The target is the HMA domain-containing protein from Patescibacteria bacterium.

Target sequence: MFNFLKKNTKNQEKNNGKALFALSGLHCSSCTLLIDSTLEDLPGVLKSQSNYAQQKTLVEFDETKTSIEKLRQAIEKTGYQAKLIK

Starting minibinder sequence: SSPFMAFFLEILMAAMNGEARRRYPEFRRRLERLRVSEKQRRFLRKVIEAAHNDDMEAVTDEDVDAIDEPGMAREREMAKRVLRRVKRKLRAQQ

A model of the two together, with the target as the first chain:
């Protein structure tokens, strides 16, 4: 598993940041599609992978275009609480 | 999530997982009992048929906007967002 904190070791205006969020309130497995679609529609988000069983979302993003707080806010707008764990 | 959004997302997940054809009779039966408006039901029926026919491109933003009922603005925007992503994923599978 890649360490999400190592993103600052490259010249890395074009390297991906990664964030792992713990989710609260996710009660249907198909609702992960809403979370992933919402995140992937944001400027700067490259990939979103939500896991229903683990209640977690892993986001790969361009740090120059978005931020962890914007990602969290986007998740919460879909109706779920999100807390950064890495 | 509303009954409309939850069922819509379930159909799209089945389309992405290659299960829409197998689950078609189930989706048709569940739609008949779902507590949704007639405009919502008409849209969901189109989604079920599109998924069954491997033709999600047939479901358009215009179809979503036809659900022009009070209180649906957020759900219409979410539906369009999910449709865009699902279409991208399905194109990549071809």
């Amino acid at each position: 598993m890649f360490n999400f904190l190592k993103k600052n070791t490259k010249n890395q205006e074009k390297n991906n940041g990664k964030a792992l969020f713990a989710l609260s309130g996710l009660h249907c497995s198909s609702c992960t599609l809403l979370i992933d679609s919402t995140l992937e529609d944001l400027p700067g988000v490259l990939k979103s992978q939500s896991n229903y069983a683990q209640q977690k979302t892993l986001v790969e993003f361009d740090e120059t275009k978005t931020s962890i707080e914007k990602l969290r806010q986007a998740i919460e707008k879909t109706g779920y609480q999100a807390k950064l764990i890495k | 999530s509303s009954p409309f959004m939850a069922f819509f997302l379930e159909i799209l997940m089945a389309a992405m997982n290659g299960e829409a054809r197998r689950r078609y009779p189930e989706f048709r039966r569940r739609l008949e009992r779902l507590r949704v408006s007639e405009k919502q039901r008409r849209f969901l029926r189109k989604v079920i048929e599109a998924a069954h026919n491997d033709d999600m491109e047939a479901v358009t933003d215009e179809d979503v906007d036809a659900i022009d009922e009070p209180g649906m603005a957020r759900e219409r925007e979410m539906a369009k967002r999910v449709l865009r992503r699902v279409k991208r994923k399905l194109r990549a599978q071809q």

All structures here are computed rather than measured, so every effect on binding is a prediction.

The first design is E10Y+R81Y. Binder Glu10, in helix 1, only grazes target Ser30, while Arg81, in helix 5, lies across target Ser37, Thr38 and Asp41 and forms a salt bridge with the aspartate. This design ranks far lower than the starting sequence, and the model cannot place it reliably on the target. Tyrosine cannot replace the arginine's charge, which is a plausible cause, although the change at position 10 could also contribute.

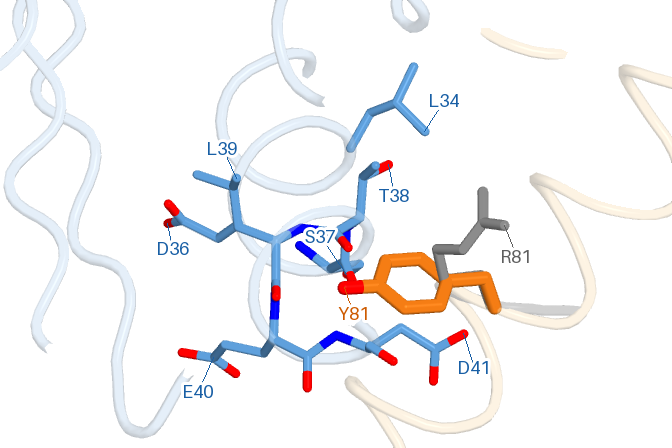
R81Y overlaid on the starting pose near target Ser37, Thr38 and Asp41, with the old side chain gray, the new one orange and target residues blue. Only one of the repeated predictions is pictured each time, with dashes for its possible hydrogen bonds; the text follows the consensus of the predictions, so the two can differ.

R74E reverses the charge of a helix 5 arginine that hydrogen bonds to the backbone of target Lys77. The ranking is essentially unchanged, so the starting design remains the parent sequence. Glu74 makes no lasting contact with the target, and binder Arg85 no longer rests against target Glu40. The hydrogen bond to Lys77 appears to be dispensable.

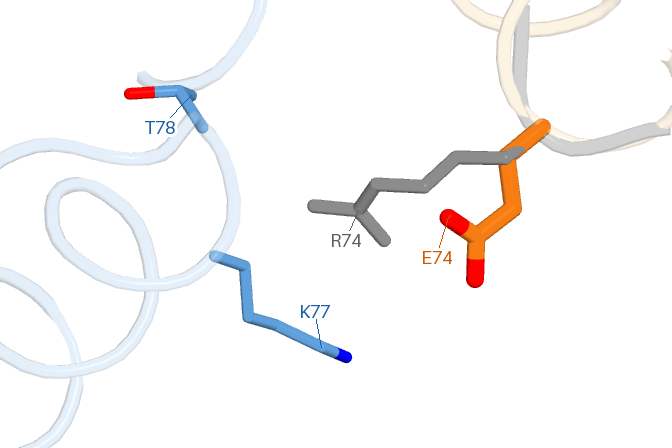
R74E beside target Lys77 and Thr78.

One turn along helix 5, M78W replaces a methionine that sits against target Leu34. By the model, this design is more likely to bind, and it becomes the parent sequence. Trp78 keeps the Leu34 contact and also reaches target Thr78. Binder Arg81 gains a hydrogen bond to target Thr38, while Arg74 loses its bond to Lys77 and Arg85 its packing against Glu40. The broad, rigid indole probably covers this partly nonpolar patch better than a flexible methionine does.

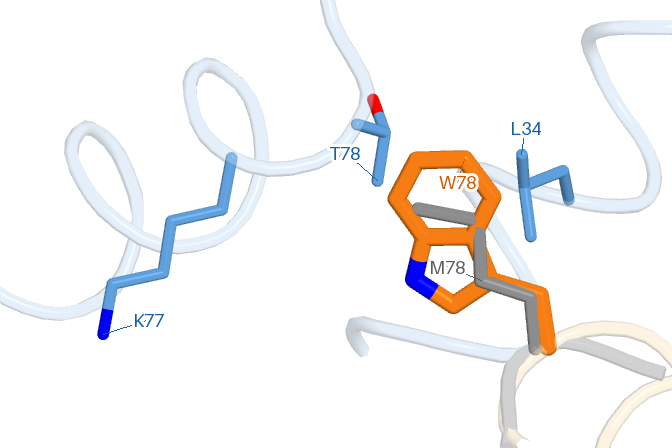
M78W with target Leu34, Lys77 and Thr78.

R85K shortens a helix 5 side chain that contacts target Asp36 and Ser37 and pairs with Glu40. The design ranks level with the parent sequence and is not kept. Lys85 preserves the salt bridge and the Ser37 contact but leaves Asp36, and binder Val86 comes away from target Leu33. Either positive side chain seems to serve here, so the guanidinium group itself adds little.

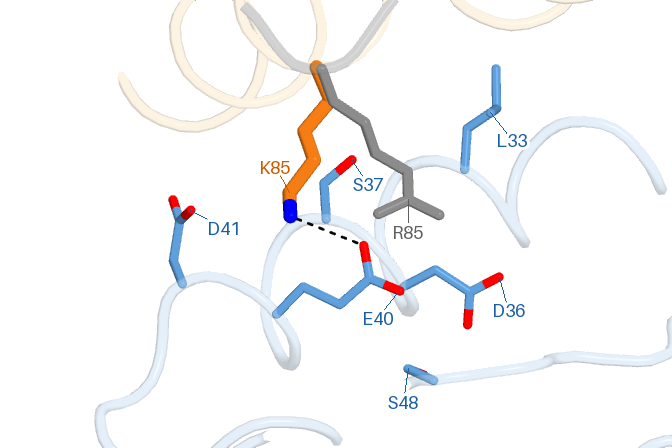
R85K near target Asp36, Ser37 and Glu40.

L9F+L12I alters helix 1, where Leu9 nestles against target Ser30, Cys31, Leu33 and Leu34, and Leu12 just brushes Leu33. By the model, binding is about as likely as before, and the parent sequence stays. Phe9 gives up Leu33, which Ile12 now contacts properly. Elsewhere, binder Arg85 packs against target Glu40 and Lys89 pairs with it, but Arg81 loses packing against Ser37 and Asp41, and the backbone hydrogen bond from Glu10 to Ser30 disappears. These hydrophobic swaps seem to redistribute contact without a net gain.

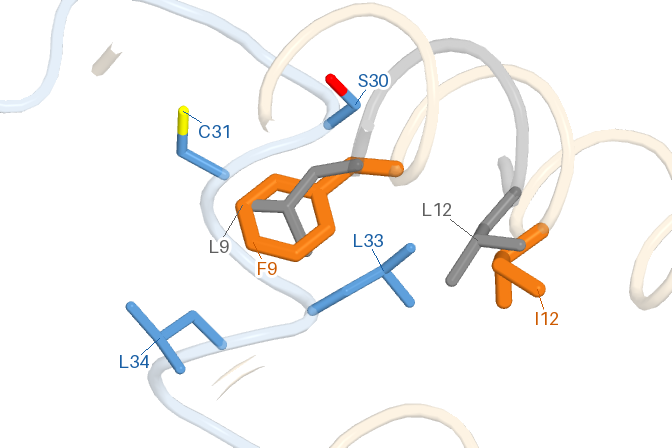
L9F+L12I with target Ser30, Cys31, Leu33 and Leu34.

L44G removes a side chain from helix 3 that has no persistent contact with the target. The design ranks lower and is set aside. Gly44 is no more involved in the interface, so the contacts do not explain the result. Glycine is poor at stabilizing helices, and losing a leucine may loosen the binder's own packing.

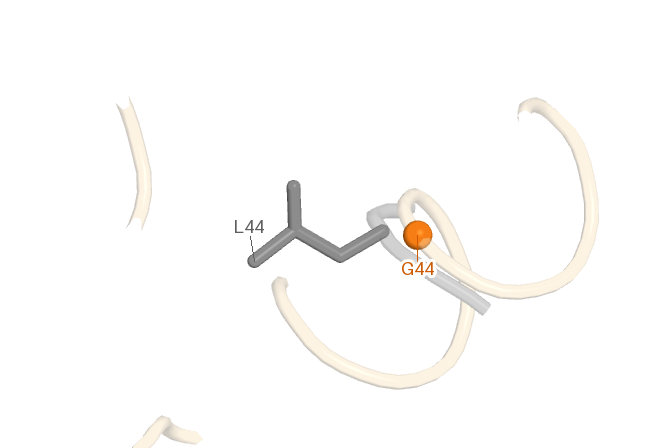
L44G, with no target residue close enough to be drawn.

R81N+R84I changes the helix 5 arginines that form salt bridges with target Asp41. Arg81 also lies along Ser37 and Thr38, hydrogen bonding to the latter. By the model, the design is much less likely to bind, and no dependable pose emerges. Neither replacement is charged, so Asp41 would be left without its partners. That is the likely problem, though the loss cannot be divided between the two mutations.

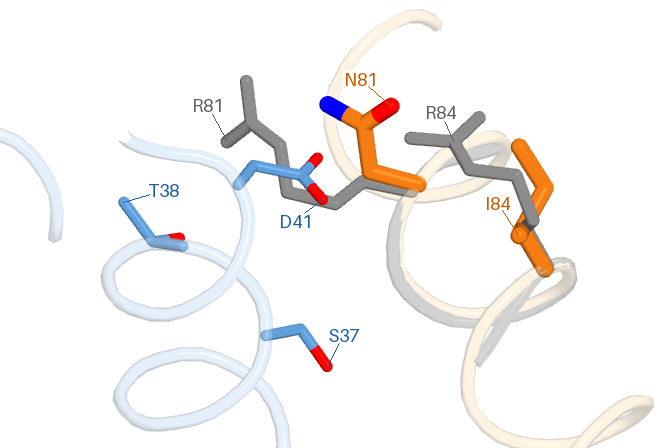
R81N+R84I overlaid on the parent pose, with target Ser37, Thr38 and Asp41.

H52Y+W78M combines a mutation at His52, which is in helix 3 and does not engage the target, with a return to methionine where Trp78 covers target Leu34 and Thr78. It ranks below the parent sequence. Tyr52 stays out of the interface, and Met78 touches both Leu34 and Thr78. Binder Arg74 recovers its bond to Lys77, while Arg81 loses its bond to Thr38. This largely reverses the earlier M78W changes and fits a preference for the larger side chain, although an effect of Tyr52 is not excluded.

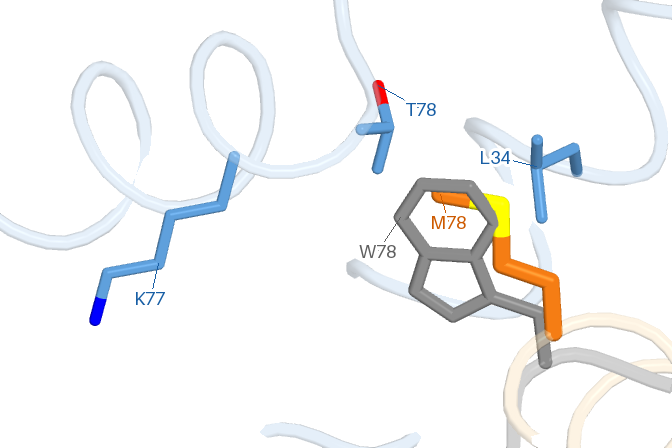
W78M with target Leu34, Lys77 and Thr78.

M13T puts a short, polar residue in helix 1 where methionine leans on target Ser30. The ranking hardly moves, and the mutation is not carried forward. Thr13 makes only glancing contact with Ser30 and Leu33, and the backbone hydrogen bond from binder Glu10 to Ser30 is lost. Neither that bond nor the length of the methionine seems to matter much in this background.

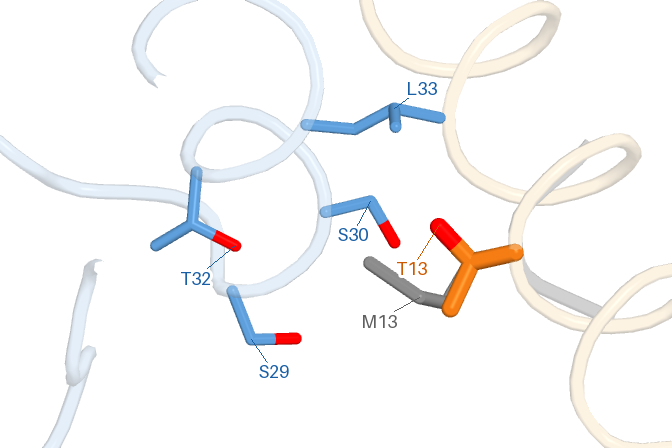
M13T near target Ser29, Ser30, Thr32 and Leu33.

In L12E+V82H, the helix 1 leucine being replaced lightly touches target Leu33, and the helix 5 valine sits against both Leu33 and Leu34. The design ranks far lower, with no convincing placement on the target. A carboxylate and a bulkier, polar imidazole would both be awkward neighbors for these leucines, and either could be responsible.

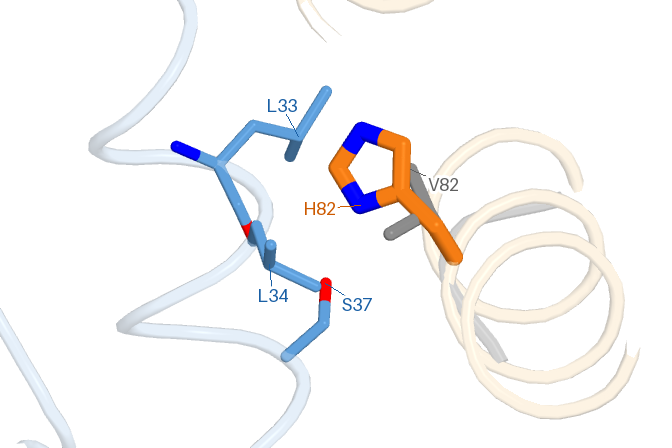
V82H overlaid on the parent pose, with target Leu33, Leu34 and Ser37.

V82T changes only that valine, exchanging a methyl group for a hydroxyl beside target Leu33 and Leu34. Binding is far less likely, by the model, which again fails to settle on a pose. Threonine has nearly the same shape as valine, so polarity is the probable cause: a hydroxyl buried against leucines gives up water without finding a hydrogen bond partner. The same reasoning would apply to histidine at this position.

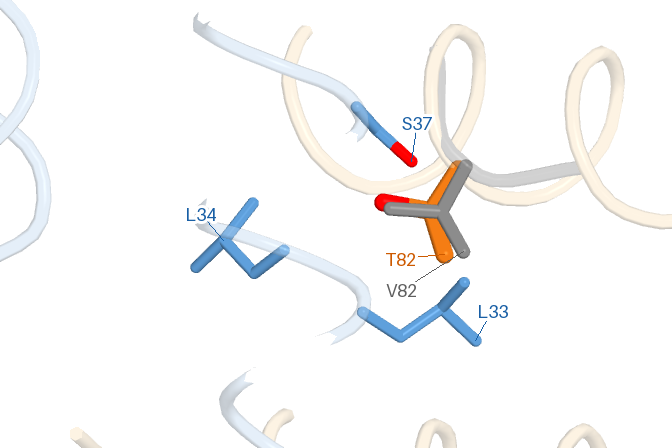
V82T overlaid on the parent pose, with target Leu33, Leu34 and Ser37.

L44G+R85Y again removes Leu44, away from the interface in helix 3, and replaces the arginine that contacts target Asp36 and Ser37 and forms a salt bridge with Glu40. This design ranks far higher and becomes the parent sequence, with both mutations joining Trp78. Tyr85 lies across Asp36, Ser37 and Glu40, and binder Lys89 now pairs with Glu40. Binder Met13 gains contact with target Leu33 as Leu9 and Val86 lose it, and Gly44 remains uninvolved.

Since L44G alone ranks lower, the gain points to the tyrosine. Its ring probably offers a flat surface against this stretch of target helix, while the nearby lysine supplies the charge that Glu40 would otherwise miss.

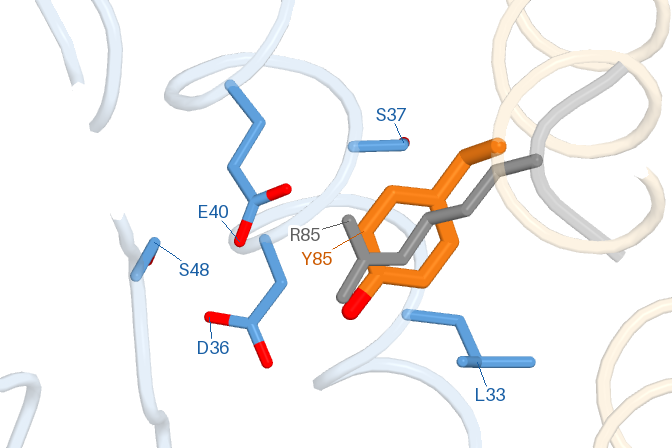
R85Y with target Leu33, Asp36, Ser37 and Glu40.

W78H+R84A shrinks two helix 5 residues, the tryptophan over target Leu34 and Thr78 and the arginine paired with Asp41. Against the new parent sequence, the design ranks lower. His78 still meets Leu34 but no longer reaches Thr78, and Ala84 makes no regular contact with the target. Reduced nonpolar coverage and a missing salt bridge are both reasonable explanations, and this design does not separate them.

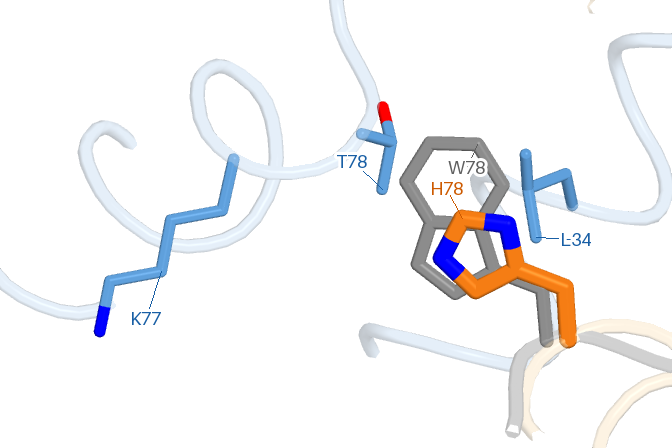
W78H with target Leu34, Lys77 and Thr78.

Back in helix 1, L9Q+E10I replaces a leucine now resting on target Ser30 and Cys31 and a glutamate that skims Ser30. The model makes this design much less likely to bind. Gln9 contacts Ser30 and Leu33 and hydrogen bonds to the backbone of Leu34, but it leaves Cys31, while Ile10 settles against Ser30. The new contacts alone do not account for the drop. Burying an amide where leucine and phenylalanine are tolerated may cost more than the hydrogen bond returns, though Ile10 could share the blame.

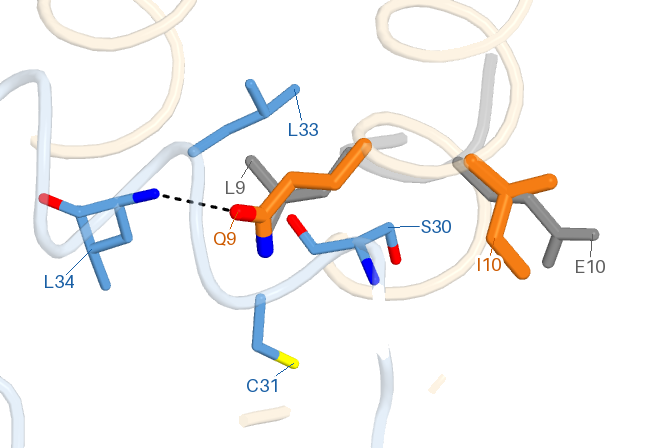
L9Q+E10I with target Ser30, Cys31, Leu33 and Leu34.

A6L+Y85V enlarges a helix 1 alanine at the fringe of target Ser30 and trims the tyrosine spanning Asp36, Ser37 and Glu40. It falls far below the parent sequence in rank, and its position on the target is uncertain. Valine has neither the reach of the ring nor the charge of arginine or lysine, so it probably leaves this surface uncovered. Leu6 might also crowd Ser30.

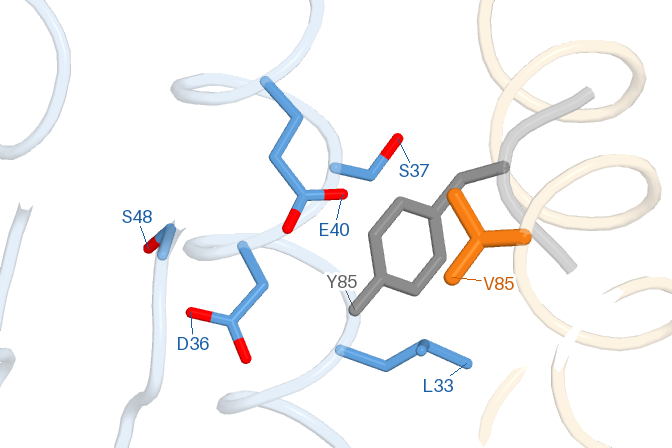
Y85V overlaid on the parent pose, with target Asp36, Ser37 and Glu40.

M16H+Y85R replaces a helix 1 methionine that touches target Leu33 and restores arginine where Tyr85 covers Asp36, Ser37 and Glu40. By the model, the design is far less likely to bind, and it has no well-defined pose. Giving up the tyrosine presumably explains part of this. However, the L44G design, which differs from this one only in having Met16, still adopts a pose. That suggests histidine is also poorly suited to the surface of Leu33.

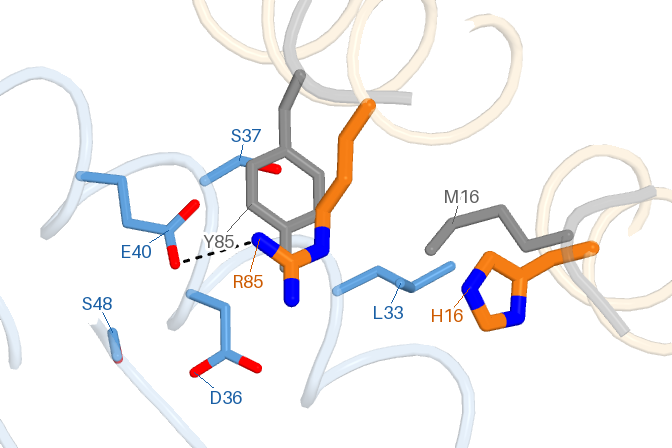
M16H+Y85R overlaid on the parent pose, with target Leu33, Asp36, Ser37 and Glu40.

R81N, now on its own, replaces the arginine that runs along target Ser37, Thr38 and Asp41, hydrogen bonding to the threonine and pairing with the aspartate. The design ranks lower. Asn81 retains contact only with Ser37, apparently too short to reach the others, and it has no charge to offer Asp41. The complex does keep a pose, unlike R81N+R84I, perhaps because Arg84 is still present or because Tyr85 now helps hold it.

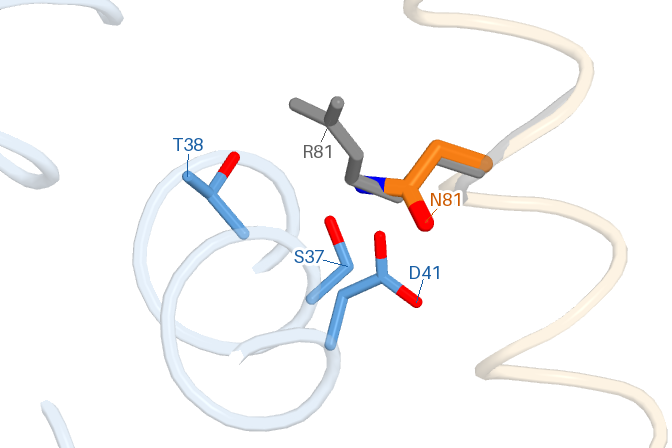
R81N with target Ser37, Thr38 and Asp41.

R84V+Y85F removes the Arg84 salt bridge to target Asp41 and takes the hydroxyl off the ring lying over Asp36, Ser37 and Glu40. This design is less likely to bind, by the model, and the parent sequence is retained. Phe85 contacts the same residues as tyrosine, whereas Val84 does not engage the target. The lost salt bridge is therefore the more obvious explanation, but a role for the hydroxyl cannot be ruled out.

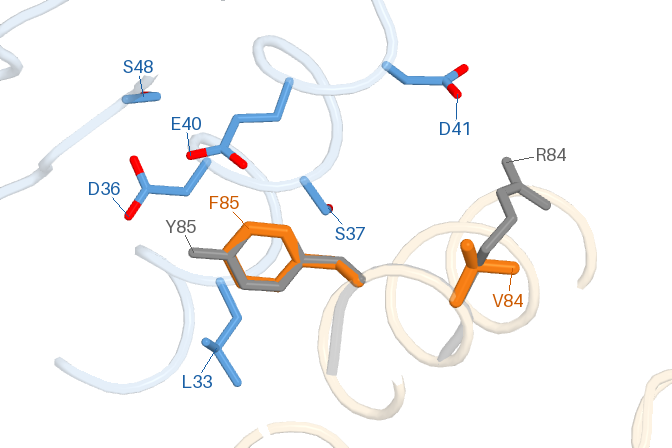
R84V+Y85F with target Asp36, Ser37, Glu40 and Asp41.

The best design overall carries L44G+M78W+R85Y. It ranks far higher than the starting sequence, and its interface is predicted with confidence.

Final sequence: SSPFMAFFLEILMAAMNGEARRRYPEFRRRLERLRVSEKQRRFGRKVIEAAHNDDMEAVTDEDVDAIDEPGMAREREWAKRVLRYVKRKLRAQQ

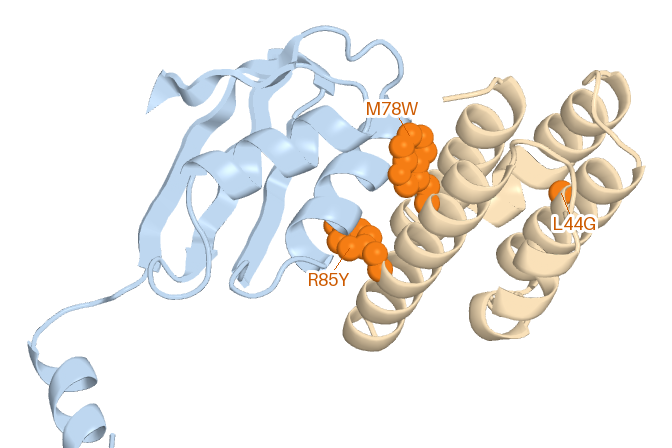
The final complex, with the target pale blue, the binder pale orange and the side chains that differ from the start as orange spheres.

The predictions favor a binder that covers the target helix from Ser30 to Asp41 with nonpolar side chains at one end and positive charges at the other. Around target Cys31, Leu33 and Leu34, that means Val82 from helix 5, supported by hydrophobic residues such as Leu9 and Met16 from helix 1. Large aromatics are favored on either side of Val82, with Trp78 over target Leu34 and Thr78, and Tyr85 over Asp36, Ser37 and Glu40. The acidic end suits long, basic side chains: binder Arg81 and Arg84 pair with target Asp41, and Arg88 and Lys89 with Glu40. Of these, only Arg81 is tested alone.

The clearest thing to avoid is polarity against the target's leucines, where even threonine at binder position 82 is strongly disfavored. Designs that shorten and neutralize residues 81 or 84, or give up the large rings at 78 or 85, also rank lower. Positions 13 and 74 are more forgiving, and Gly44 comes along with Tyr85 without any evidence that it helps.